Sequence variants of a minibinder against a Vagococcus DUF1836 domain-containing protein

Target sequence: MDRQKTSWQTDLREIHLPRWSELPDIELYMDQLVTLVERYTAPFKVDQTGDSLLTSSMVNNYVKQKLIPAPQKKKYEKRHLARLIIITILKQAFDISIVQAGIKWQMETSDYRYAYDQFCTQMEDTIQLFLGAEDVVKFEIDVADLDFRPIQMATIALTSKLVTEKSLNILTHVENTQSKGEI

Starting binder: GEEEAREELEEIMDAVDDMAEEAWDKFWENPADLTEEEDALLDELYDLYMEMYDMYEEAEDAEEVLNDPEFQAKLARFKAAYERLMELLNAK

Backbone model:
């Protein structure tokens, strides 16, 4: 118990989401794209033996839902990779309709490269805040900053949900003693 | 010959790829609410693009693809959807 709980907490605290400038600047085929996104988002997967967080079918659906650009010559690049990382993480806590609304809002208000880096920073900062060394976590939220509030609240929700699920997964012996599909 | 047919097919696919990229980039330059027509046209462009590209990639005989009525019908539908969509997007 203690070692396993400590291990996943350490893994999350040490997560690094690649910023825009760190993403590979090469053309990717679908299989390569999915593989990279899964690697970057692996820390957000509660059960490492469960279903993949991203499949090729999901990528095609995201194009048609206008969440990512269409590929060129069936090849993908940094802009697809960055957006898929965000979508894959957000889907862990939010229905696709909410993610779609957030993407639409982002497209109307900011540059996607800037928005991507802001998300990565905010996600890491929130994880560091919640899983830091302190026994009691206190934080302040500027509720008047309406442009920033959605990303701030989303990263708090994601972190809270992930910590809840990882904690319960260890405490309940989910893999051996309980039915799949429980809350 | 086959070399000439392959070059012609590649030129067609390059043009199709350029039109698809332009349509999607125009949407991303000015992301506003899509109308139902614009949404449907973008979906149609994507489906036709992927289908034609599959036919192109799987072709061992470029002349067979160029003469395939199904490919030519998809190409015609693609061009029509592109022209209509660009008309709508440029009006914004």
């Amino acid at each position: 118990m203690d070692r396993q709980k400590t291990s996943w907490q350490t893994d999350l605290r040490e997560i690094h989401l690649p910023r825009w400038s760190e993403l590979p600047d090469i053309e990717l085929y679908m299989d390569q794209l999915v593989t990279l996104v899964e690697r970057y988002t692996a820390p957000f997967k509660v059960d490492q033996t469960g279903d993949s967080l991203l499949t090729s079918s999901m990528v095609n659906n995201y194009v048609k839902q206008k969440l990512i650009p269409a590929p060129q010559k069936k090849k993908y690049e940094k802009r697809h990779l960055a957006r898929l990382i965000i979508i894959t993480i957000l889907k862990q806590a939010f229905d696709i309709s909410i993610v779609q609304a957030g993407i639409k809002w982002q497209m109307e208000t900011s540059d996607y490269r800037y928005a991507y880096d802001q998300f990565c920073t905010q996600m890491e900062d929130t994880i560091q805040l919640f899983l830091g060394a302190e026994d009691v976590v206190k934080f302040e939220i500027d509720v008047a900053d309406l442009d920033f509030r959605p990303i701030q609240m989303a990263t708090i929700a994601l972190t809270s949900k992930l910590v809840t699920e990882k904690s319960l997964n260890i405490l309940t012996h989910v893999e051996n003693t309980q039915s799949k599909g429980e809350i | 010959g086959e070399e000439e047919a392959r070059e012609e097919l590649e030129e067609i696919m390059d043009a199709v790829d350029d039109m698809a990229e332009e349509a999607w980039d125009k949407f991303w330059e000015n992301p506003a609410d899509l109308t139902e027509e614009e949404d449907a046209l973008l979906d149609e462009l994507y489906d036709l693009y992927m289908e034609m590209y599959d036919m192109y990639e799987e072709a061992e005989d470029a002349e067979e693809v160029l003469n395939d009525p199904e490919f030519q019908a998809k190409l015609a539908r693609f061009k029509a959807a592109y022209e209509r969509l660009m008309e709508l997007l440029n009006a914004k």

All structures were computed, and effects on binding were estimated from the modelled interfaces rather than measured.

1. The first round combined Trp28Leu and Tyr53Glu in the starting binder, the initial template. Trp28, in helix 1, lay against target Lys66, Leu67, Ile68, Pro69 and Met107; Tyr53, in helix 2, against target Lys73 and Lys74. Carrying both mutations, the binder was predicted to attach far less firmly. No reliable complex emerged, plausibly because aromatic packing was removed at both ends of the interface.

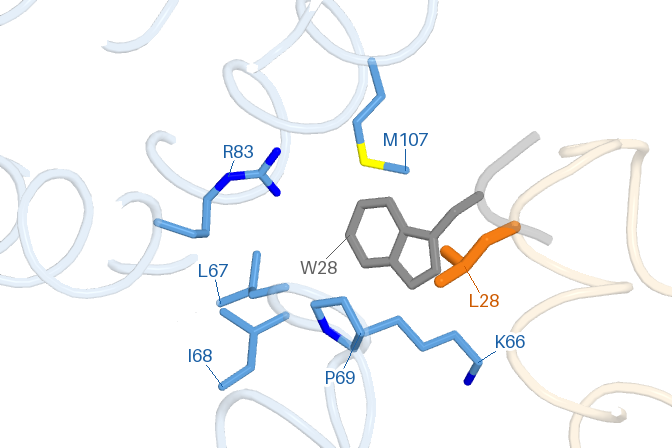
Trp28Leu beside target Lys66 to Pro69 and Met107, with the old side chain gray, the new one orange and target residues blue. The close-ups each come from a single predicted structure, whose polar contacts are dashed; the discussion ignores those that don't recur across predictions.

2. Ala32Phe altered a loop residue without steady target contact, and Tyr46Phe a helix 2 residue that hydrogen-bonded to target Asn60 and touched Val63, Lys64, Ala70 and Pro71. With both present, the modelled hold was about the same, and the template was kept. Phe32 reached target Lys104, Met107 and Glu108, while Phe46 lost the hydrogen bond and the Pro71 contact. Gains and losses may have cancelled.

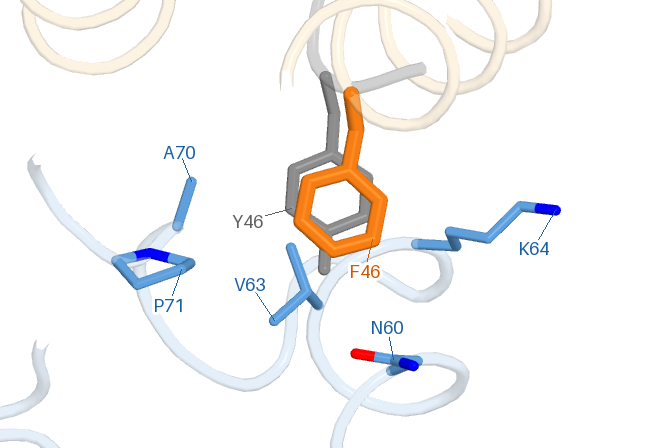
Tyr46Phe among target Asn60, Val63, Lys64, Ala70 and Pro71.

3. Asp18Gln changed a helix 1 residue that had no consistent partner on the target. Predicted affinity stood about level with that of the template, which was retained. Gln18 found no partner either, and the loss of a salt bridge between binder Asp14 and target Lys73 apparently mattered little.

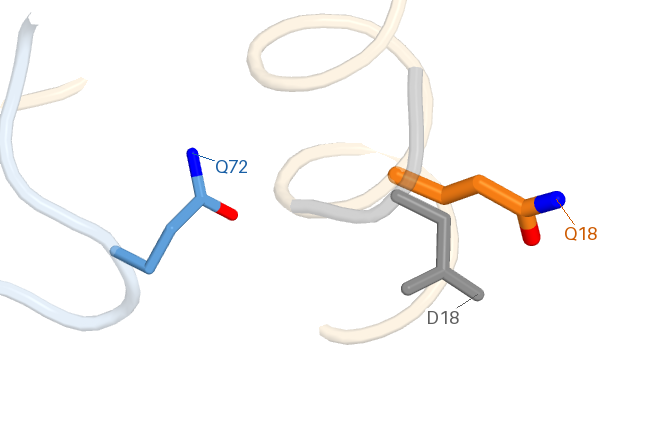
Asp18Gln with target Gln72.

4. Asp33Lys and Asp47Gln replaced two acids. Loop residue Asp33 formed a salt bridge with target Lys104, near the like-charged Glu108, and Asp47 in helix 2 paired with target Lys64. This variant was predicted to attach less firmly and was dropped. It could not be placed confidently, but losing both lysine pairings was a likely cause.

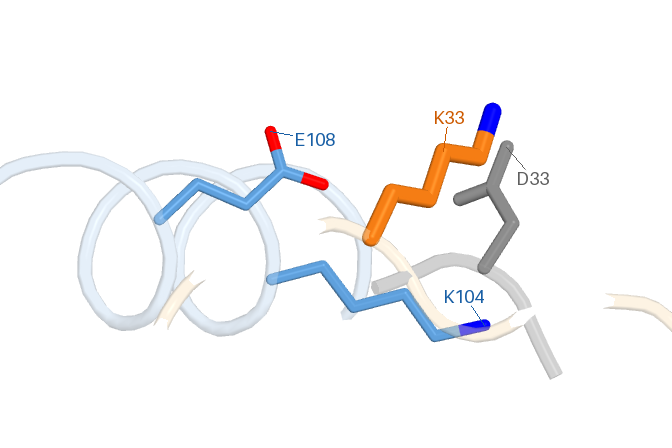
Asp33Lys with target Lys104 and Glu108.

5. Trp24Phe was paired with Tyr46Thr. Trp24, in helix 1, touched target Val63, Lys66 and Ala70, overlapping the patch under binder Tyr46. With both mutations, the hold was expected to loosen, and the template stayed. The binding geometry was uncertain; two smaller side chains may have covered this patch poorly.

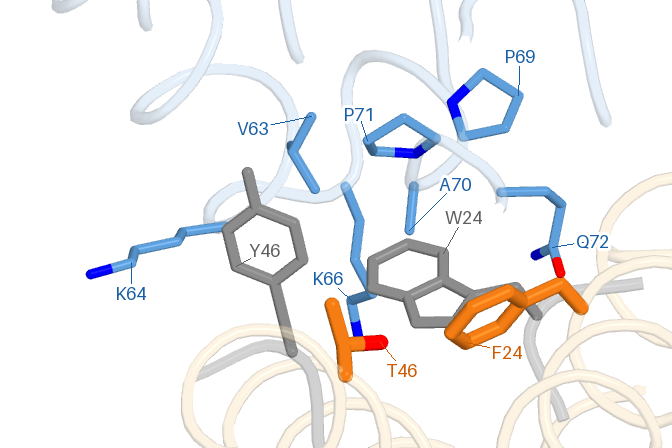
Trp24Phe and Tyr46Thr around target Val63, Lys64, Lys66, Ala70 and Pro71.

6. Leu42Tyr enlarged a helix 2 residue that rested against target Lys66. Computed affinity was about level with the template's, and the mutation was not adopted. Tyr42 met the same lysine and nothing more, so its ring probably added little. Binder Asp17 moved its hydrogen bond from target Lys73 to Gln72, and binder Trp24 left target Val63.

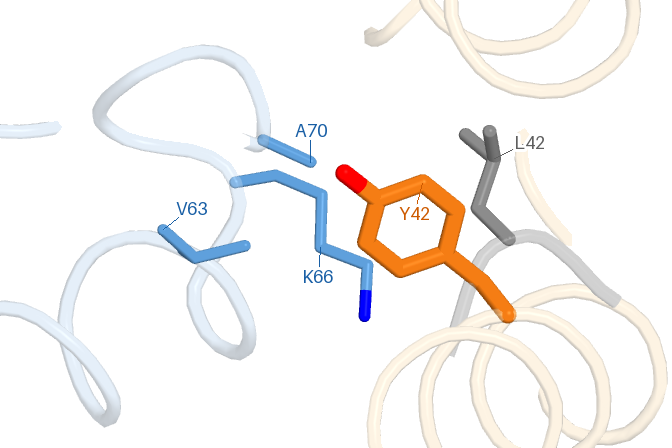
Leu42Tyr with target Val63, Lys66 and Ala70.

7. Asp47Gln and Asp54Gln neutralized helix 2 acids that formed salt bridges with target Lys64 and Lys74, respectively. Carrying them, the binder was predicted to attach far less firmly, and neither was kept. No dependable pose was obtained. As in round 4, the lysine-rich site seemed to need opposing charges, although Asp47Gln was not isolated in either case.

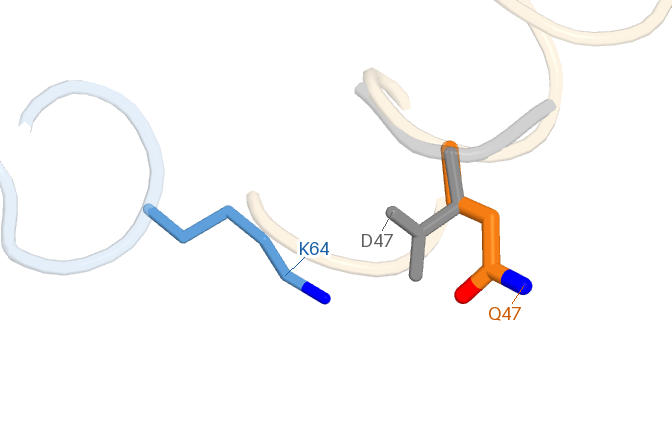
Asp47Gln near target Lys64, with the variant laid onto the template's pose.

8. This round joined Ala32Phe, at the loop position lacking steady contact, with Leu42Tyr, where leucine touched target Lys66. With both present, the modelled hold tightened, and the variant became the template. Phe32 lay against target Lys66, Gln100, Lys104 and Met107, Tyr42 against target Val63 and Lys66, and binder Met50 reached target Pro71. Broader packing probably helped, but since each mutation had appeared in a neutral variant, neither could be credited alone.

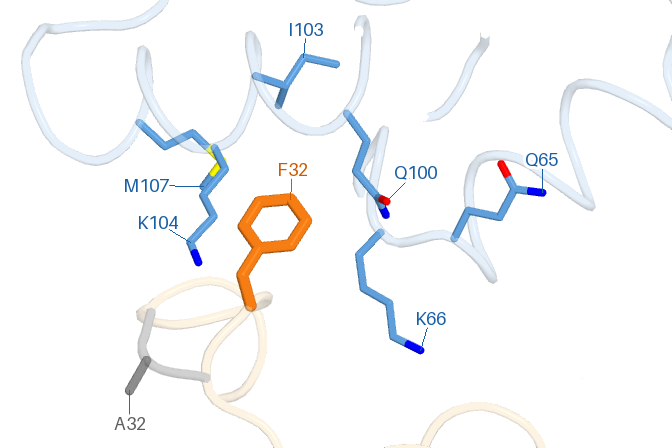
Ala32Phe among target Lys66, Gln100, Lys104 and Met107, with the old binder laid onto the new pose.

9. Tyr46Phe, now alone, removed the hydroxyl from the ring that hydrogen-bonded to target Asn60 and covered Val63, Lys64, Ala70 and Pro71. Predicted affinity stood roughly level, leaving the template unchanged. Phe46 touched all the same residues, suggesting that the ring mattered more than the hydrogen bond.

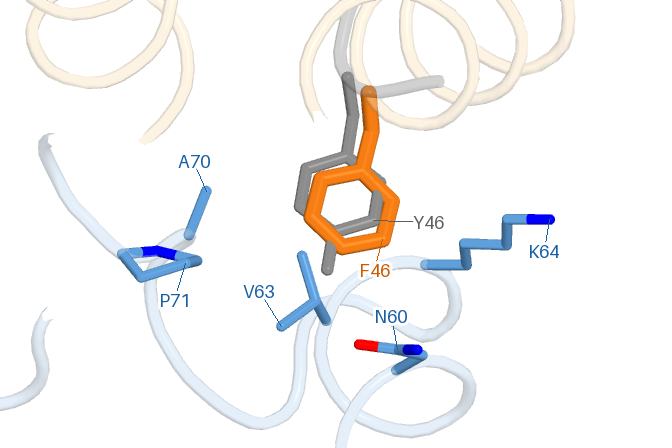
Tyr46Phe against target Asn60, Val63, Lys64, Ala70 and Pro71.

10. Asp43Lys reversed the charge of a helix 2 residue that formed a salt bridge with target Lys66. The binder was predicted to attach more firmly and became the template. Lys43 lay along target Lys64, binder Tyr42 gained contact with that lysine and a hydrogen bond to the target Val63 backbone, and binder Leu34 met target Lys66. This closer fit may have outweighed the lost bridge, particularly as binder Asp39 still paired with Lys66.

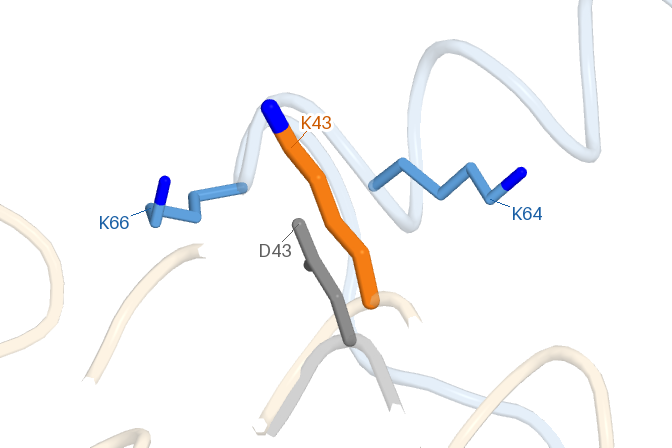
Asp43Lys with target Lys64 and Lys66.

11. Tyr53Phe took the hydroxyl from the ring lying against target Lys73 and Lys74. With it present, the computed hold loosened, so tyrosine was retained. Phe53 touched only Lys74. Binder Tyr42 and Met50 also lost packing, although binder Trp24 and Tyr46 gained contacts with target Pro71. The hydroxyl may have helped the side chain span both lysines.

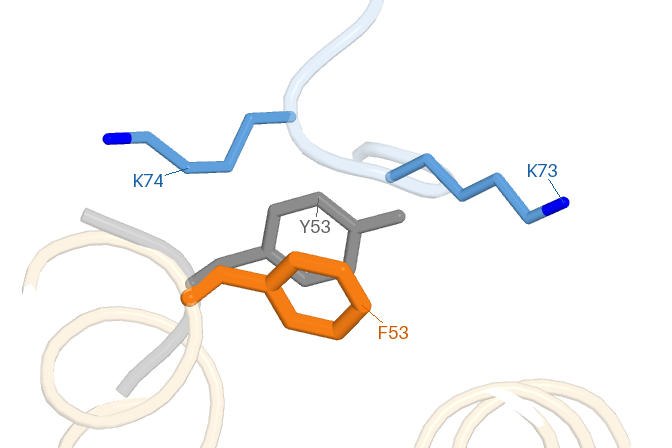
Tyr53Phe beside target Lys73 and Lys74.

12. Tyr42Pro and Lys43Met changed neighbours that both touched target Lys64, with Tyr42 also packing against and hydrogen-bonding to target Val63. Predicted affinity fell far below the template's, and the pair was discarded. No trustworthy complex was available. Proline probably disturbed helix 2 besides removing the ring, but the share due to methionine was unknown.

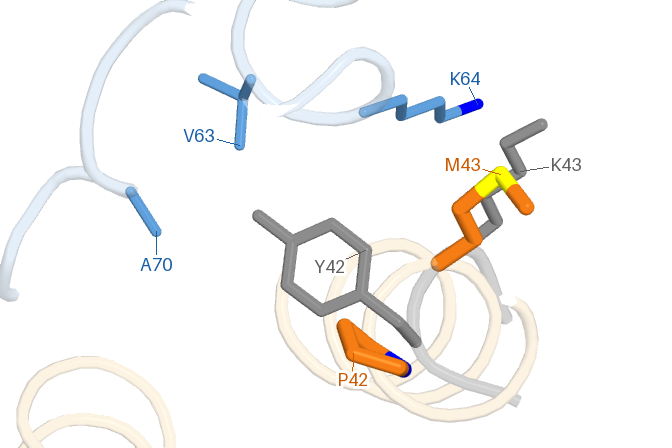
Tyr42Pro and Lys43Met near target Val63, Lys64 and Ala70.

13. Tyr46Lys replaced the residue that hydrogen-bonded to target Asn60 and covered Val63, Lys64 and Ala70. Carrying it, the binder was expected to attach far less firmly, and the template stood. The pose was unresolved. Since phenylalanine had been tolerated, the likely costs were the lost ring and a positive charge beside target Lys64.

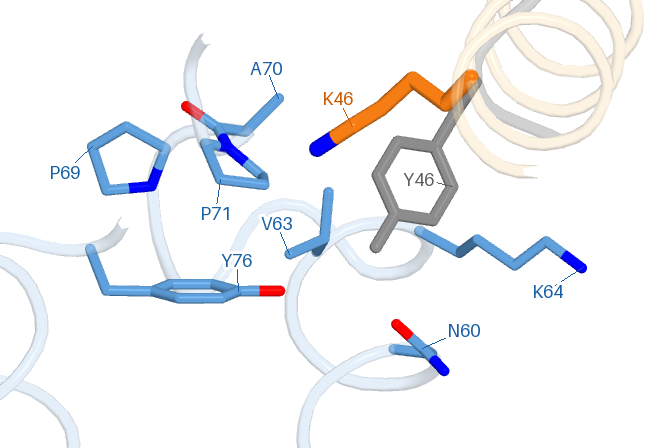
Tyr46Lys near target Asn60, Val63, Lys64 and Ala70, with the variant laid onto the template's pose.

14. Tyr49Asp and Glu57Asp both lay in helix 2. Tyr49 hydrogen-bonded to the backbone of target Lys73, whereas Glu57 only grazed target Lys73 and Lys74. With both present, the predicted hold loosened greatly, and neither was kept. No pose could be assigned with confidence. Loss of the tyrosine seemed the likelier cause, though aspartate's low helix propensity could have mattered at either position.

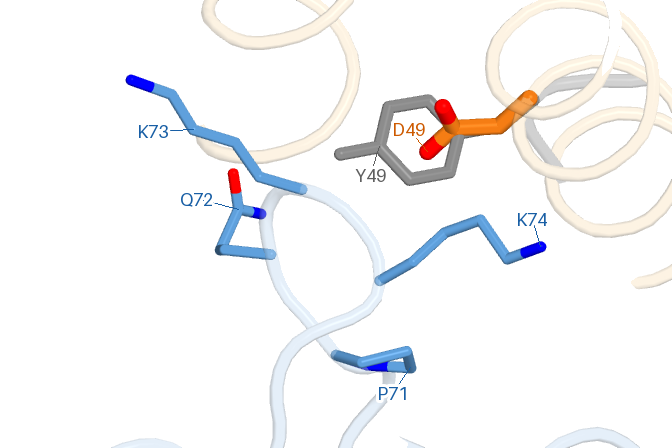
Tyr49Asp near target Pro71 to Lys74, with the variant laid onto the template's pose.

15. Asp39Asn neutralized a helix 2 acid paired with target Lys66, while Tyr49Trp enlarged the residue bonded to the target Lys73 backbone. Computed affinity stood far below that of the template, which was retained. The model gave no reliable contacts. Losing the salt bridge, losing the tyrosine hydroxyl or crowding by the larger ring could each have contributed.

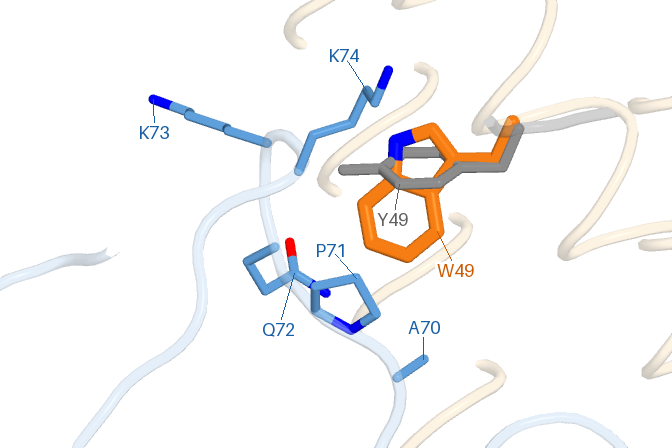
Tyr49Trp near target Ala70 to Lys74, with the variant laid onto the template's pose.

16. Tyr42Phe accompanied Tyr53Gln. Tyr42 touched target Val63 and Lys64 and hydrogen-bonded to the Val63 backbone; Tyr53 spanned target Lys73 and Lys74. The variant was predicted to attach far less firmly and was set aside. Phe42 kept only its packing against Val63, and Gln53 only that against Lys74, echoing round 11. Binder Phe32 and Leu34 lost target Gln100 and Lys66, respectively, suggesting a poorer fit across the interface.

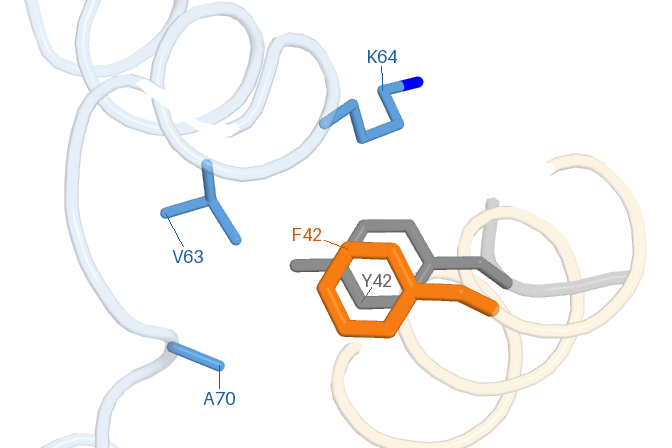
Tyr42Phe with target Val63, Lys64 and Ala70.

17. Phe27Val shrank a helix 1 residue resting on target Lys66, and Tyr46Phe again altered the ring that bonded to target Asn60 and covered Val63, Lys64 and Ala70. With both present, the modelled hold tightened greatly, giving a new template. Val27 still touched Lys66, and Phe46 met target Asn60, Val63, Lys64 and Pro71. Binder Trp24 gained a hydrogen bond to the Pro71 backbone, and binder Tyr42 reached Lys66. Tyr46Phe had been neutral on an earlier template, so valine may have relieved crowding, but it was not tested alone.

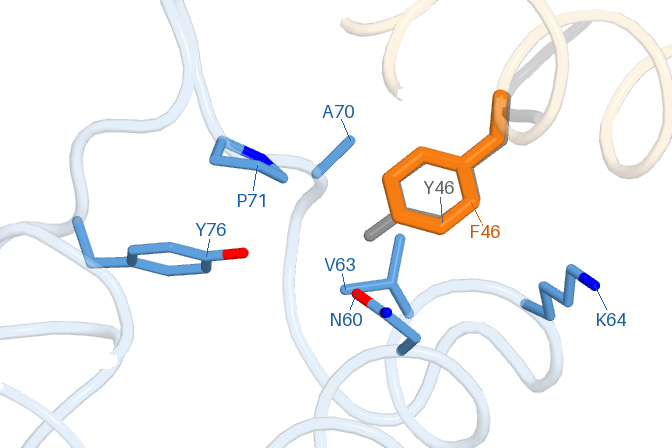
Tyr46Phe among target Asn60, Val63, Lys64, Pro71 and Tyr76.

18. Leu34Phe changed a loop residue in contact with target Lys66. Predicted affinity stood about level with that of the template, which was kept. Phe34 touched only the same lysine, so the larger side chain apparently added little.

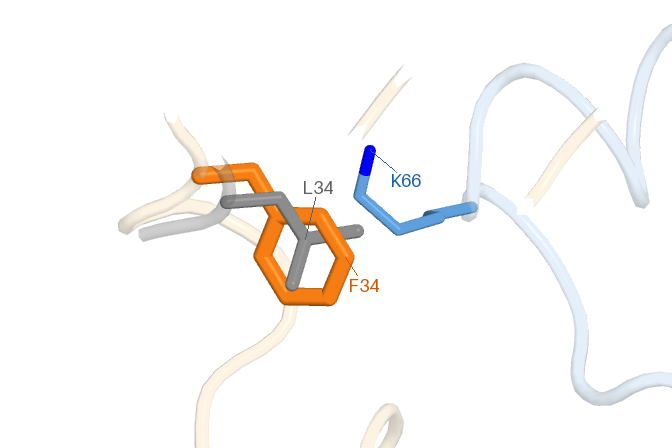
Leu34Phe beside target Lys66.

The best design was the template from round 17, carrying Phe27Val, Ala32Phe, Leu42Tyr, Asp43Lys and Tyr46Phe. It was predicted to bind far better than the starting binder, and its interface was modelled with confidence.

Final binder: GEEEAREELEEIMDAVDDMAEEAWDKVWENPFDLTEEEDALYKELFDLYMEMYDMYEEAEDAEEVLNDPEFQAKLARFKAAYERLMELLNAK

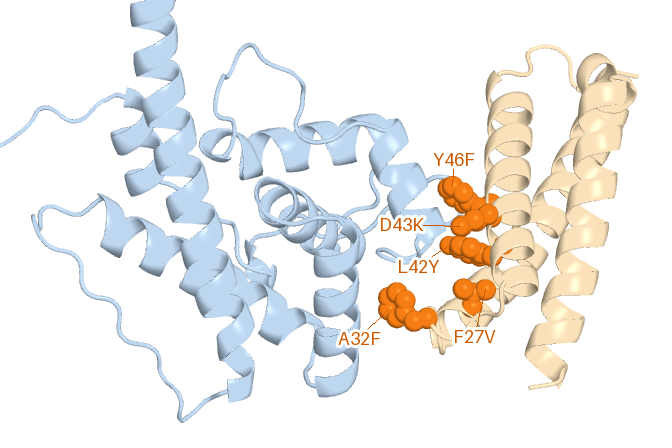
The whole final complex, with the target pale blue, the binder pale orange and side chains that differ from the start as orange spheres.

Overall, the predictions favored aromatic packing flanked by acids facing the target's lysines. Binder position 46 needed a ring over target Val63 and Lys64, with the hydroxyl optional. The best design kept Trp24 against target Ala70 and Pro71, and Trp28 against target Lys66, Ile68, Pro69 and Met107. Tyrosine was preferred to phenylalanine at binder position 53, spanning target Lys73 and Lys74, and was also favored at 42 and 49, where it hydrogen-bonded to the target backbone. Binder Phe32 extended the interface to target Gln100, Ile103 and Lys104, while valine sufficed at 27. Apart from positions 46 and 53, these preferences rested on paired mutations.

The favored design also retained binder Asp39 opposite target Lys66, Asp47 opposite target Lys64, and Asp54 and Glu57 opposite target Lys74. Charge alone was an incomplete guide, since lysine outperformed a salt-bridging aspartate at binder position 43. The predictions argued against removing several interface acids together, exchanging the central tryptophans and tyrosines for small or charged residues, and placing proline in helix 2.